Engineer: What surface does the binder cover on this target, the zinc resistance-associated protein from Hyphomicrobiales?

Analyst: It covers a loop near the start of the chain and nearby helices and loops, where hydrophobic side chains lie among arginines. Every structure and binding effect here is a model's prediction, not a measurement.

Engineer: The target sequence is: MRKLLLASATIAGLAASTFAGASFAVSAPNAGLPSAAEIQRIQERQSVLLDAHLAGMKAGLKLNDEQAKTWPAFESAIRDAAKSRSDRWTQARERMAQPGERPSPIERMTIMADHIEKSASELRKVIDASKPLYASLDDAQKRDFGPLMREFKPTHRR

The starting binder, a 66-residue minibinder, is: GREAFLRFLRELRRELREAERRGSISPDGPIDAYYRFRDFRKNNPLTPEEDAELADLVRRIALQAN

How do they fit together?

Analyst: The binder's second helix lies against target M96, R102 and R108, its third follows target A31 to P34, and its tail reaches target W89. The residues we change are always the binder's, and their contact partners are the target's.

Engineer: The first trial is R36S/N66D. R36 grazes target R102, while N66 hydrogen-bonds to Q43 and Q46 and rests on W89. Does predicted binding improve on the starting design, our incumbent?

Analyst: No, it declines sharply, and the model finds no reliable pose. The changes remove a positive charge and add a negative one, but neither can be blamed separately.

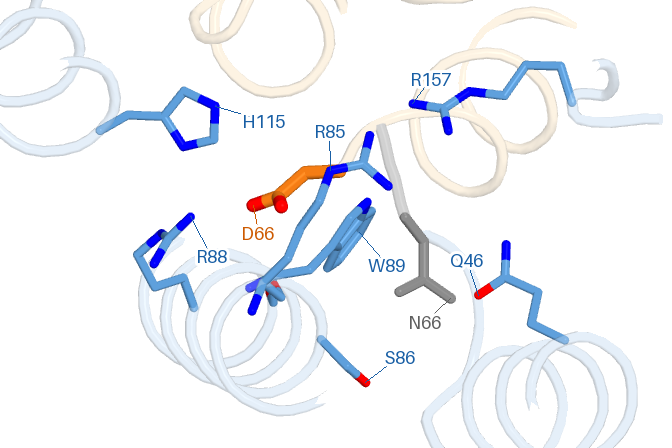
N66D overlaid on the earlier pose near target R85 and W89, with the old side chain gray, the new one orange and target residues blue. Dashes in these pictures mark polar contacts in a single prediction; the text goes by what most predictions agree on, which may be fewer bonds.

Engineer: Next is E18R/R22A/I31M. E18 and R22 have no steady partners, and I31 packs against target M96 and P103. What is the predicted consequence?

Analyst: Decline, and a steep one, with no dependable placement. Only I31 is at the interface, but the other changes could matter by altering charge along the first helix.

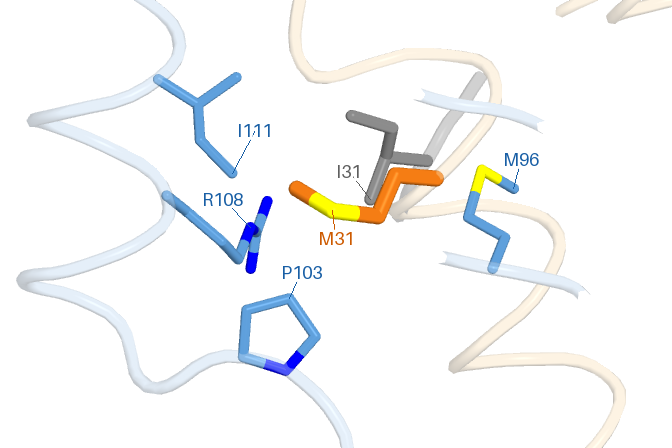
I31M overlaid on the earlier pose near target M96, P103 and I111.

Engineer: In R36Y/R38K/R59K, R36 skims target R102 and R38 hydrogen-bonds to the G100 backbone. R59 contacts G32 and P34 and forms a salt bridge with E38. Should this bind worse than the incumbent?

Analyst: Yes, it is predicted to be far worse, with no trustworthy pose. Lysine keeps the charge but lacks arginine's reach and spread of hydrogen-bond donors, which may matter here.

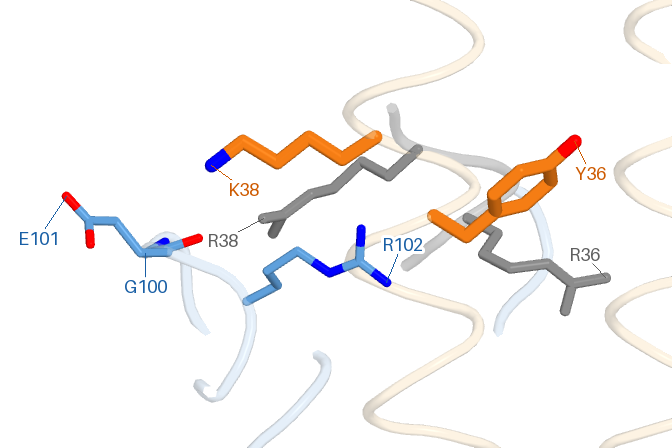
R36Y/R38K overlaid on the earlier pose near target G100 and R102.

Engineer: Take A19Y/R38Y/N66L. A19 has no regular contact, R38 holds the target's G100 backbone, and N66 meets Q43, Q46 and W89. Does the modelled complex tighten or loosen?

Analyst: It loosens. L66 packs against target I39, I42 and W89, and binder Y34 gains a hydrogen bond to the M96 backbone, but neither new tyrosine finds a steady partner. The salt bridges from binder D28 to R108 and binder D32 to R102 disappear, as does binder Y35's packing on R102. Those losses plausibly outweigh the gains.

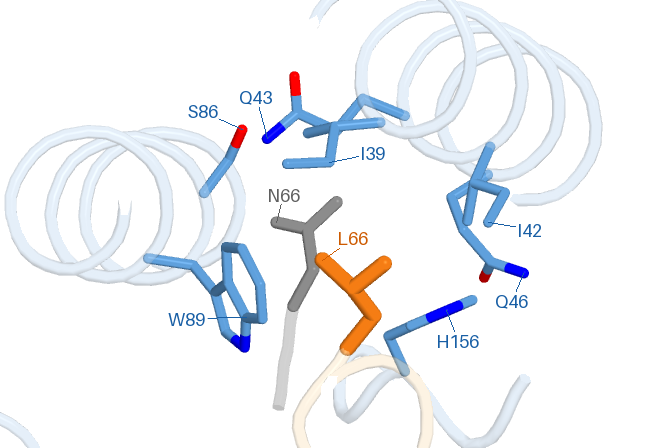
N66L beside target I39, I42 and W89.

Engineer: In G29A/N66S, G29 has no lasting contact, and N66 again starts against target Q43, Q46 and W89. Is this an upgrade?

Analyst: No, it is a predicted sideways move, so the incumbent stays. A29 gains no partner. S66 keeps the backbone hydrogen bond to Q46 and the W89 packing but drops the bond to Q43, which therefore seems dispensable.

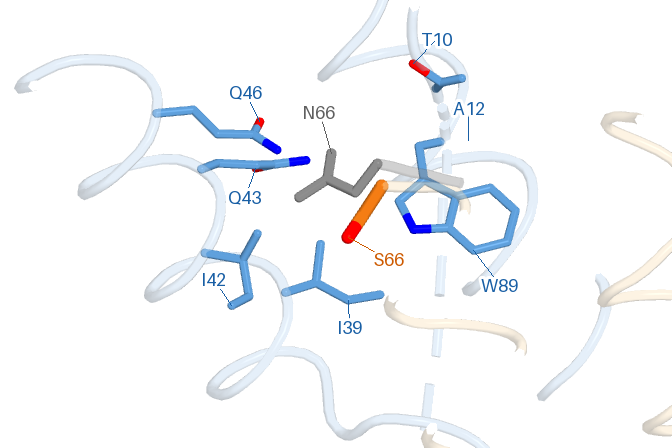
N66S beside target Q43, Q46 and W89.

Engineer: Now P30K/A55P/N66T. P30 brushes target M96, A55 sits against A31, and N66 touches Q43, Q46 and W89. Is binding expected to improve?

Analyst: No, a large decline is expected, and the binder's position is uncertain. Proline inside the third helix removes a backbone hydrogen-bond donor, making A55P a plausible but unisolated cause.

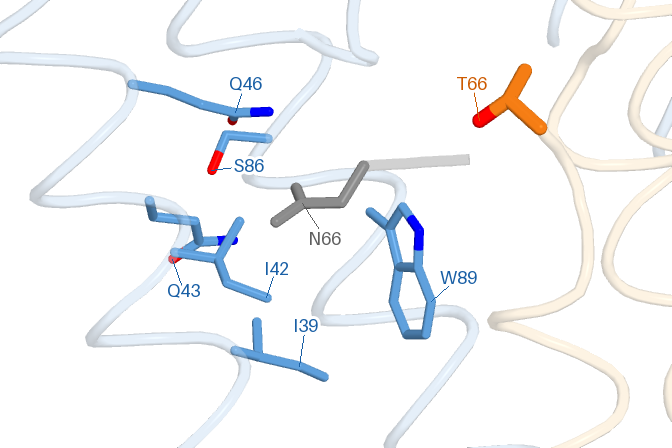
N66T overlaid on the earlier pose near target Q43, Q46 and W89.

Engineer: I31Y/R38D changes the residue against target M96 and P103 and the one bonded to G100. What is the prediction?

Analyst: Decline. Y31 packs against M96 and I111, and D38 forms a salt bridge with R102. The binder shifts, bringing its Y34 to R102 and its Y35 to R108. It loses the P27 contact with target H115, the D28 bridge to R108 and the D32 bridge to R102. The new pairing seems a poor trade for the old network.

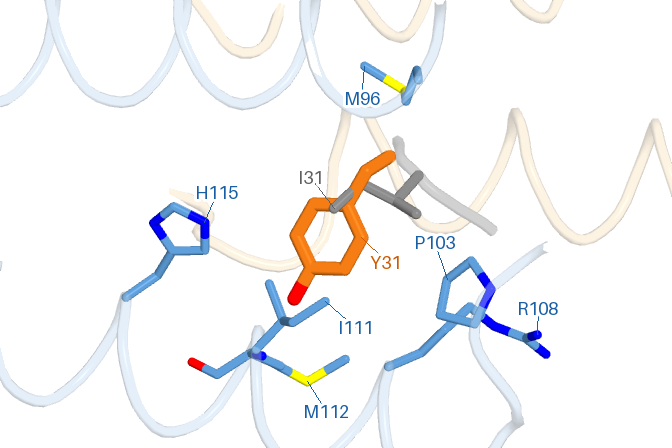
I31Y beside target M96, P103 and I111.

Engineer: Consider R38K/D39S/R41Y. R38 bonds to target G100, D39 forms a salt bridge with R102, and R41 lightly touches S27, A28 and A31. Should it bind worse?

Analyst: Yes, much worse by prediction, with no convincing pose. Serine cannot supply D39's charge. Every variant replacing R38 so far also fares worse, though always with other changes present.

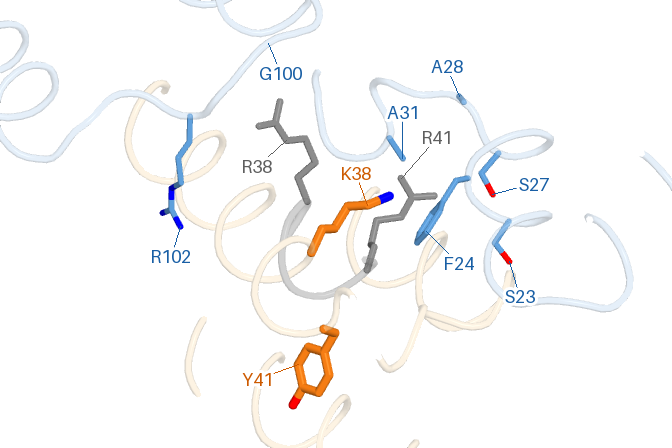
R41Y/R38K overlaid on the earlier pose near target S27, A31 and G100.

Engineer: In G23M/A65D/N66T, G23 is just within reach of target R157, A65 rests on W89, and N66 meets Q43, Q46 and W89. Is the modelled complex tighter or looser?

Analyst: Much looser, and no pose is dependable. Aspartate may sit badly against the tryptophan ring, or the binder's loop may need glycine's flexibility.

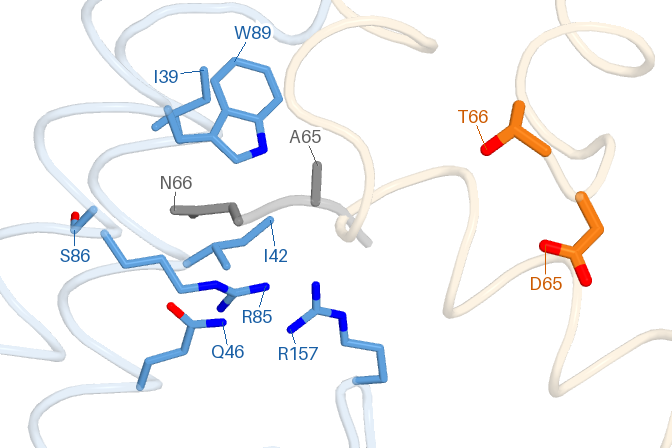
N66T/A65D overlaid on the earlier pose near target Q46, R85 and W89.

Engineer: Q64R/A65M replaces Q64, which grazes target R157, and A65, which lies on W89. Is it an upgrade?

Analyst: Yes, it is a predicted upgrade and becomes the incumbent. M65 packs against W89 and A92 and makes a backbone hydrogen bond to W89, while binder Y35 gains contact with G100. R64 has no steady partner. Methionine's longer, flexible chain probably covers this patch better, although the changes are not tested apart.

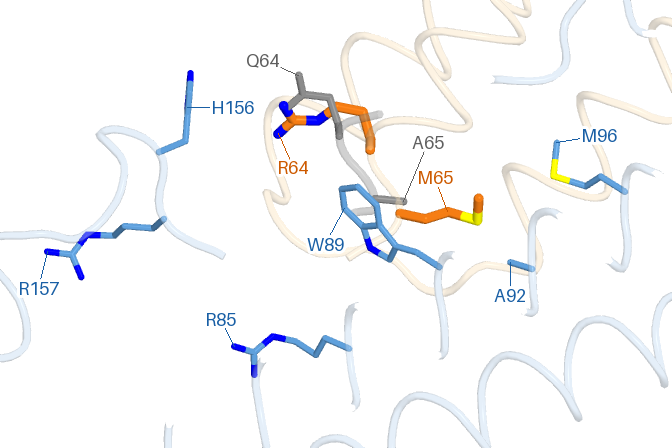
A65M/Q64R near target W89, A92 and R157.

Engineer: On that incumbent comes D32A/L46E. D32 forms salt bridges with target R102 and R108, and L46 has no stable target contact. Does predicted binding improve?

Analyst: No, it falls steeply, without a reliable pose. Alanine cannot offset the arginines' charge, a likely cost, though L46E might also disturb the binder's own packing.

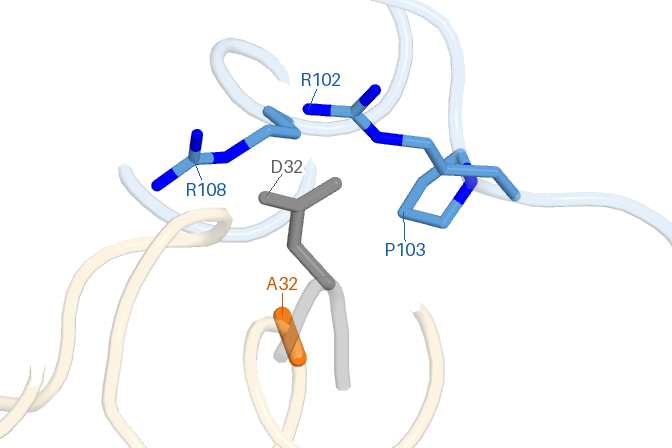
D32A overlaid on the earlier pose near target R102 and R108.

Engineer: Then E20N/D32L/Y34R. E20 skims target H156, D32 pairs with R102 and R108, and Y34 lies against G32, L33 and M96. What is the modelled effect?

Analyst: Decline, a severe one, with the placement unresolved. The variant removes acids and adds an arginine facing an arginine-rich surface, so repulsion could compound the loss of Y34's aromatic packing.

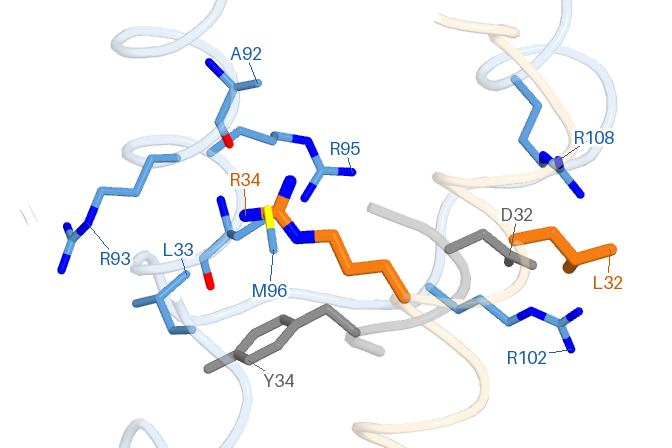
Y34R/D32L overlaid on the earlier pose near target L33, M96, R102 and R108.

Engineer: In T47V/P48D/A55L, T47 has no regular partner, P48 brushes target S23, and A55 packs against A31. Should it bind worse than the incumbent?

Analyst: Yes, far worse in the model, which cannot settle on a pose. Leucine may crowd target A31, or the other changes may unsettle the start of the third helix.

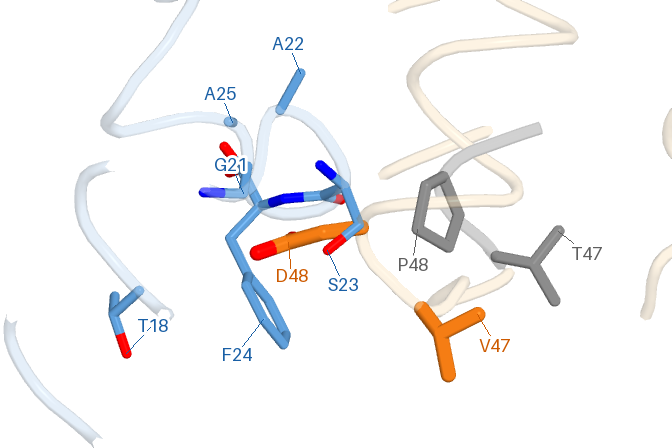
P48D/T47V overlaid on the earlier pose near target S23 and F24.

Engineer: Next, G29A/M65L/N66P. G29 grazes target R108, M65 covers W89 and A92, and N66 now only brushes R85 and W89. Does the modelled complex tighten or loosen?

Analyst: It loosens greatly. L65 keeps its hydrogen bond and packing with W89 but loses A92, P66 meets H115, and A29 has no steady contact. The pose shifts: binder D39 gains a salt bridge with R102, but binder S26 leaves H115 and binder D28 leaves I111 and M112. That lost packing may be costly.

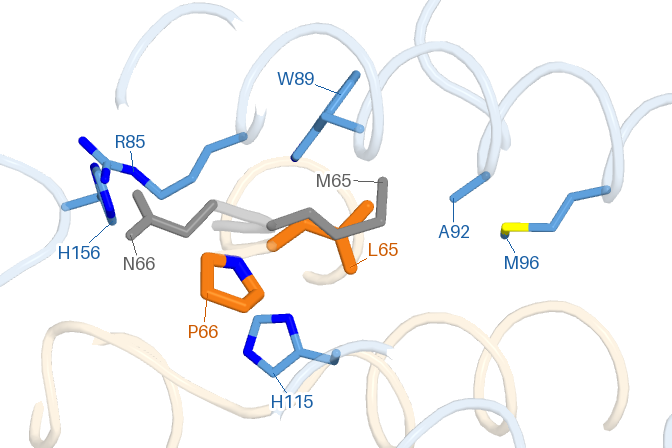
M65L/N66P near target W89, A92 and H115.

Engineer: R41V/M65Y alters R41, in light contact with target A25, A28 and A31, and M65, against W89 and A92. Is it an upgrade?

Analyst: No, it is a large predicted downgrade with no credible pose. A rigid ring may fit less well than methionine, but valine's poor helix propensity could also contribute.

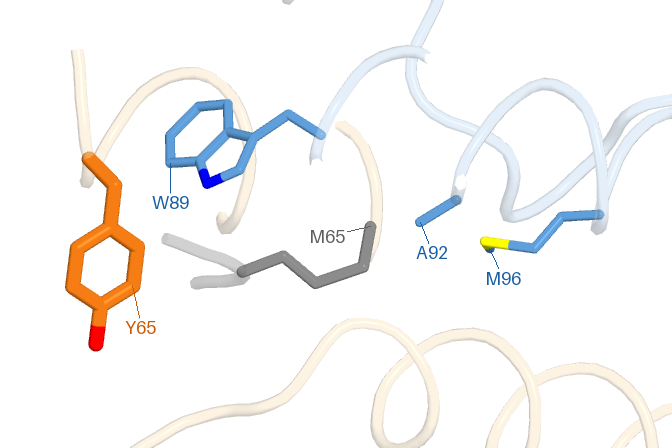
M65Y overlaid on the earlier pose near target W89, A92 and M96.

Engineer: In E20D/S26L/Y34L, E20 skims target H156, S26 lies against M112 and H115, and Y34 meets G32, L33 and M96. Is binding expected to improve?

Analyst: No, a steep decline is expected, and the placement is unreliable. Both variants replacing Y34 fare badly, suggesting that its broad ring matters, although neither isolates it.

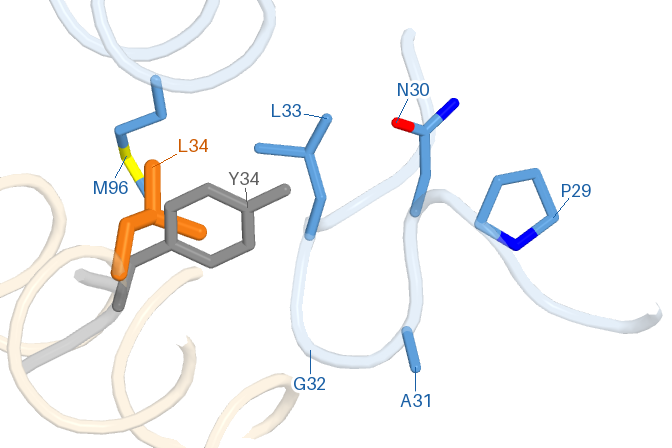
Y34L overlaid on the earlier pose near target G32, L33 and M96.

Engineer: Take G29A/R59L/L63K. G29 brushes target R108, R59 contacts G32 and P34 and pairs with E38, and L63 packs against P34, E38 and I42. What is the prediction?

Analyst: Decline, again large and without a dependable pose. Leucine cannot form the E38 salt bridge, and lysine brings charge to a largely hydrophobic contact. G29A appears earlier in a neutral variant, so the other changes are likelier causes.

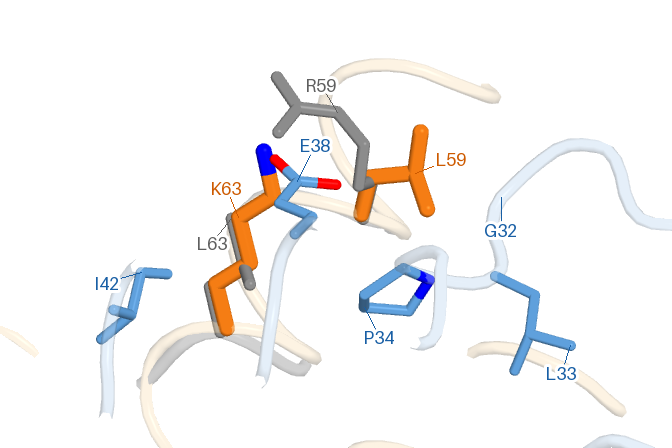
R59L/L63K overlaid on the earlier pose near target P34, E38 and I42.

Engineer: Now S26P/D28E/A62V. S26 touches target M112 and H115, D28 pairs with R108 and packs against I111 and M112, and A62 sits on P34. Should it bind worse?

Analyst: No, it is predicted to bind better and becomes the incumbent. P26 keeps serine's contacts, E28 keeps only the R108 interaction, and V62 reaches L33 as well as P34. As the pose shifts, binder I31 trades R95 and P103 for I111, binder M65 gains M96, and binder N66 gains H115. Binder Y35 loses a hydrogen bond to R95. A stiffer loop and fuller packing may help, with the salt bridge preserved.

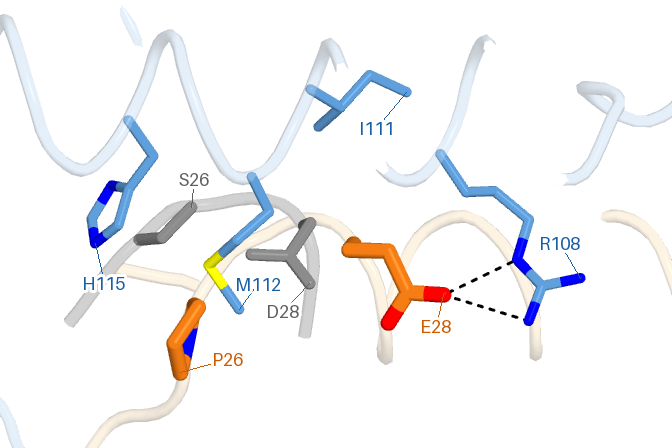
D28E/S26P beside target R108, M112 and H115.

Engineer: In R22A/I31M/N66D, R22 has no steady partner, I31 packs against target M96 and I111, and N66 hydrogen-bonds to R85 and touches H115. Does the modelled complex tighten or loosen?

Analyst: It tightens, so these changes carry forward. A22 remains without a partner, M31 adds R95 to its contacts, and D66 forms a salt bridge with R85 while keeping H115. The pose shifts, binder D39 pairs with R102, binder Y35 trades E101 for M96, and binder R36 leaves R102. A more negative binder plausibly suits these arginines. All three changes appear earlier in poorly scoring variants, so their companions or the surrounding design evidently matter.

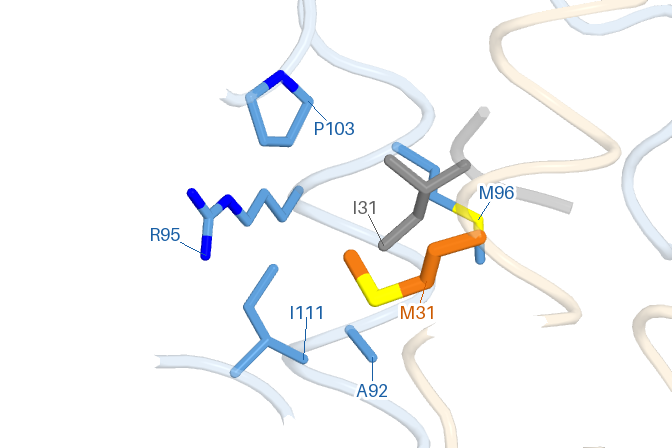
I31M beside target R95, M96 and I111.

Engineer: Which design is best overall?

Analyst: That last variant, which is predicted to bind far better than the start and has a confidently modelled interface. It carries R22A/S26P/D28E/I31M/A62V/Q64R/A65M/N66D.

Its sequence is: GREAFLRFLRELRRELREAERAGSIPPEGPMDAYYRFRDFRKNNPLTPEEDAELADLVRRIVLRMD

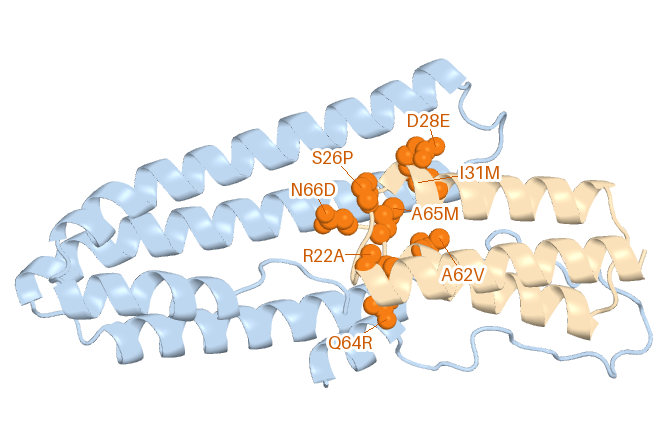
The final complex, with the target pale blue, the binder pale orange and side chains that differ from the start as orange spheres.

Engineer: What does this target want from a binder?

Analyst: Changes come in groups, so each preference is an inference. The predictions favor acids facing the target's arginines: binder E28 and D32 at R108, D39 at R102, and D66 at R85. They favor keeping binder R38 for the G100 backbone and R59 for E38.

For packing, they favor binder M31, Y34 and Y35 around target M96, and P26 and P27 against H115. Binder F37, a small A55 and V58 cover target A31 and G32, V62 and L63 cover P34, and a flexible M65 spans W89, A92 and M96.

They disfavor variants that remove the acid at binder position 32, replace Y34, R38 or R59, put proline or bulk at 55, or add charge at the hydrophobic contacts made by 63 and 65.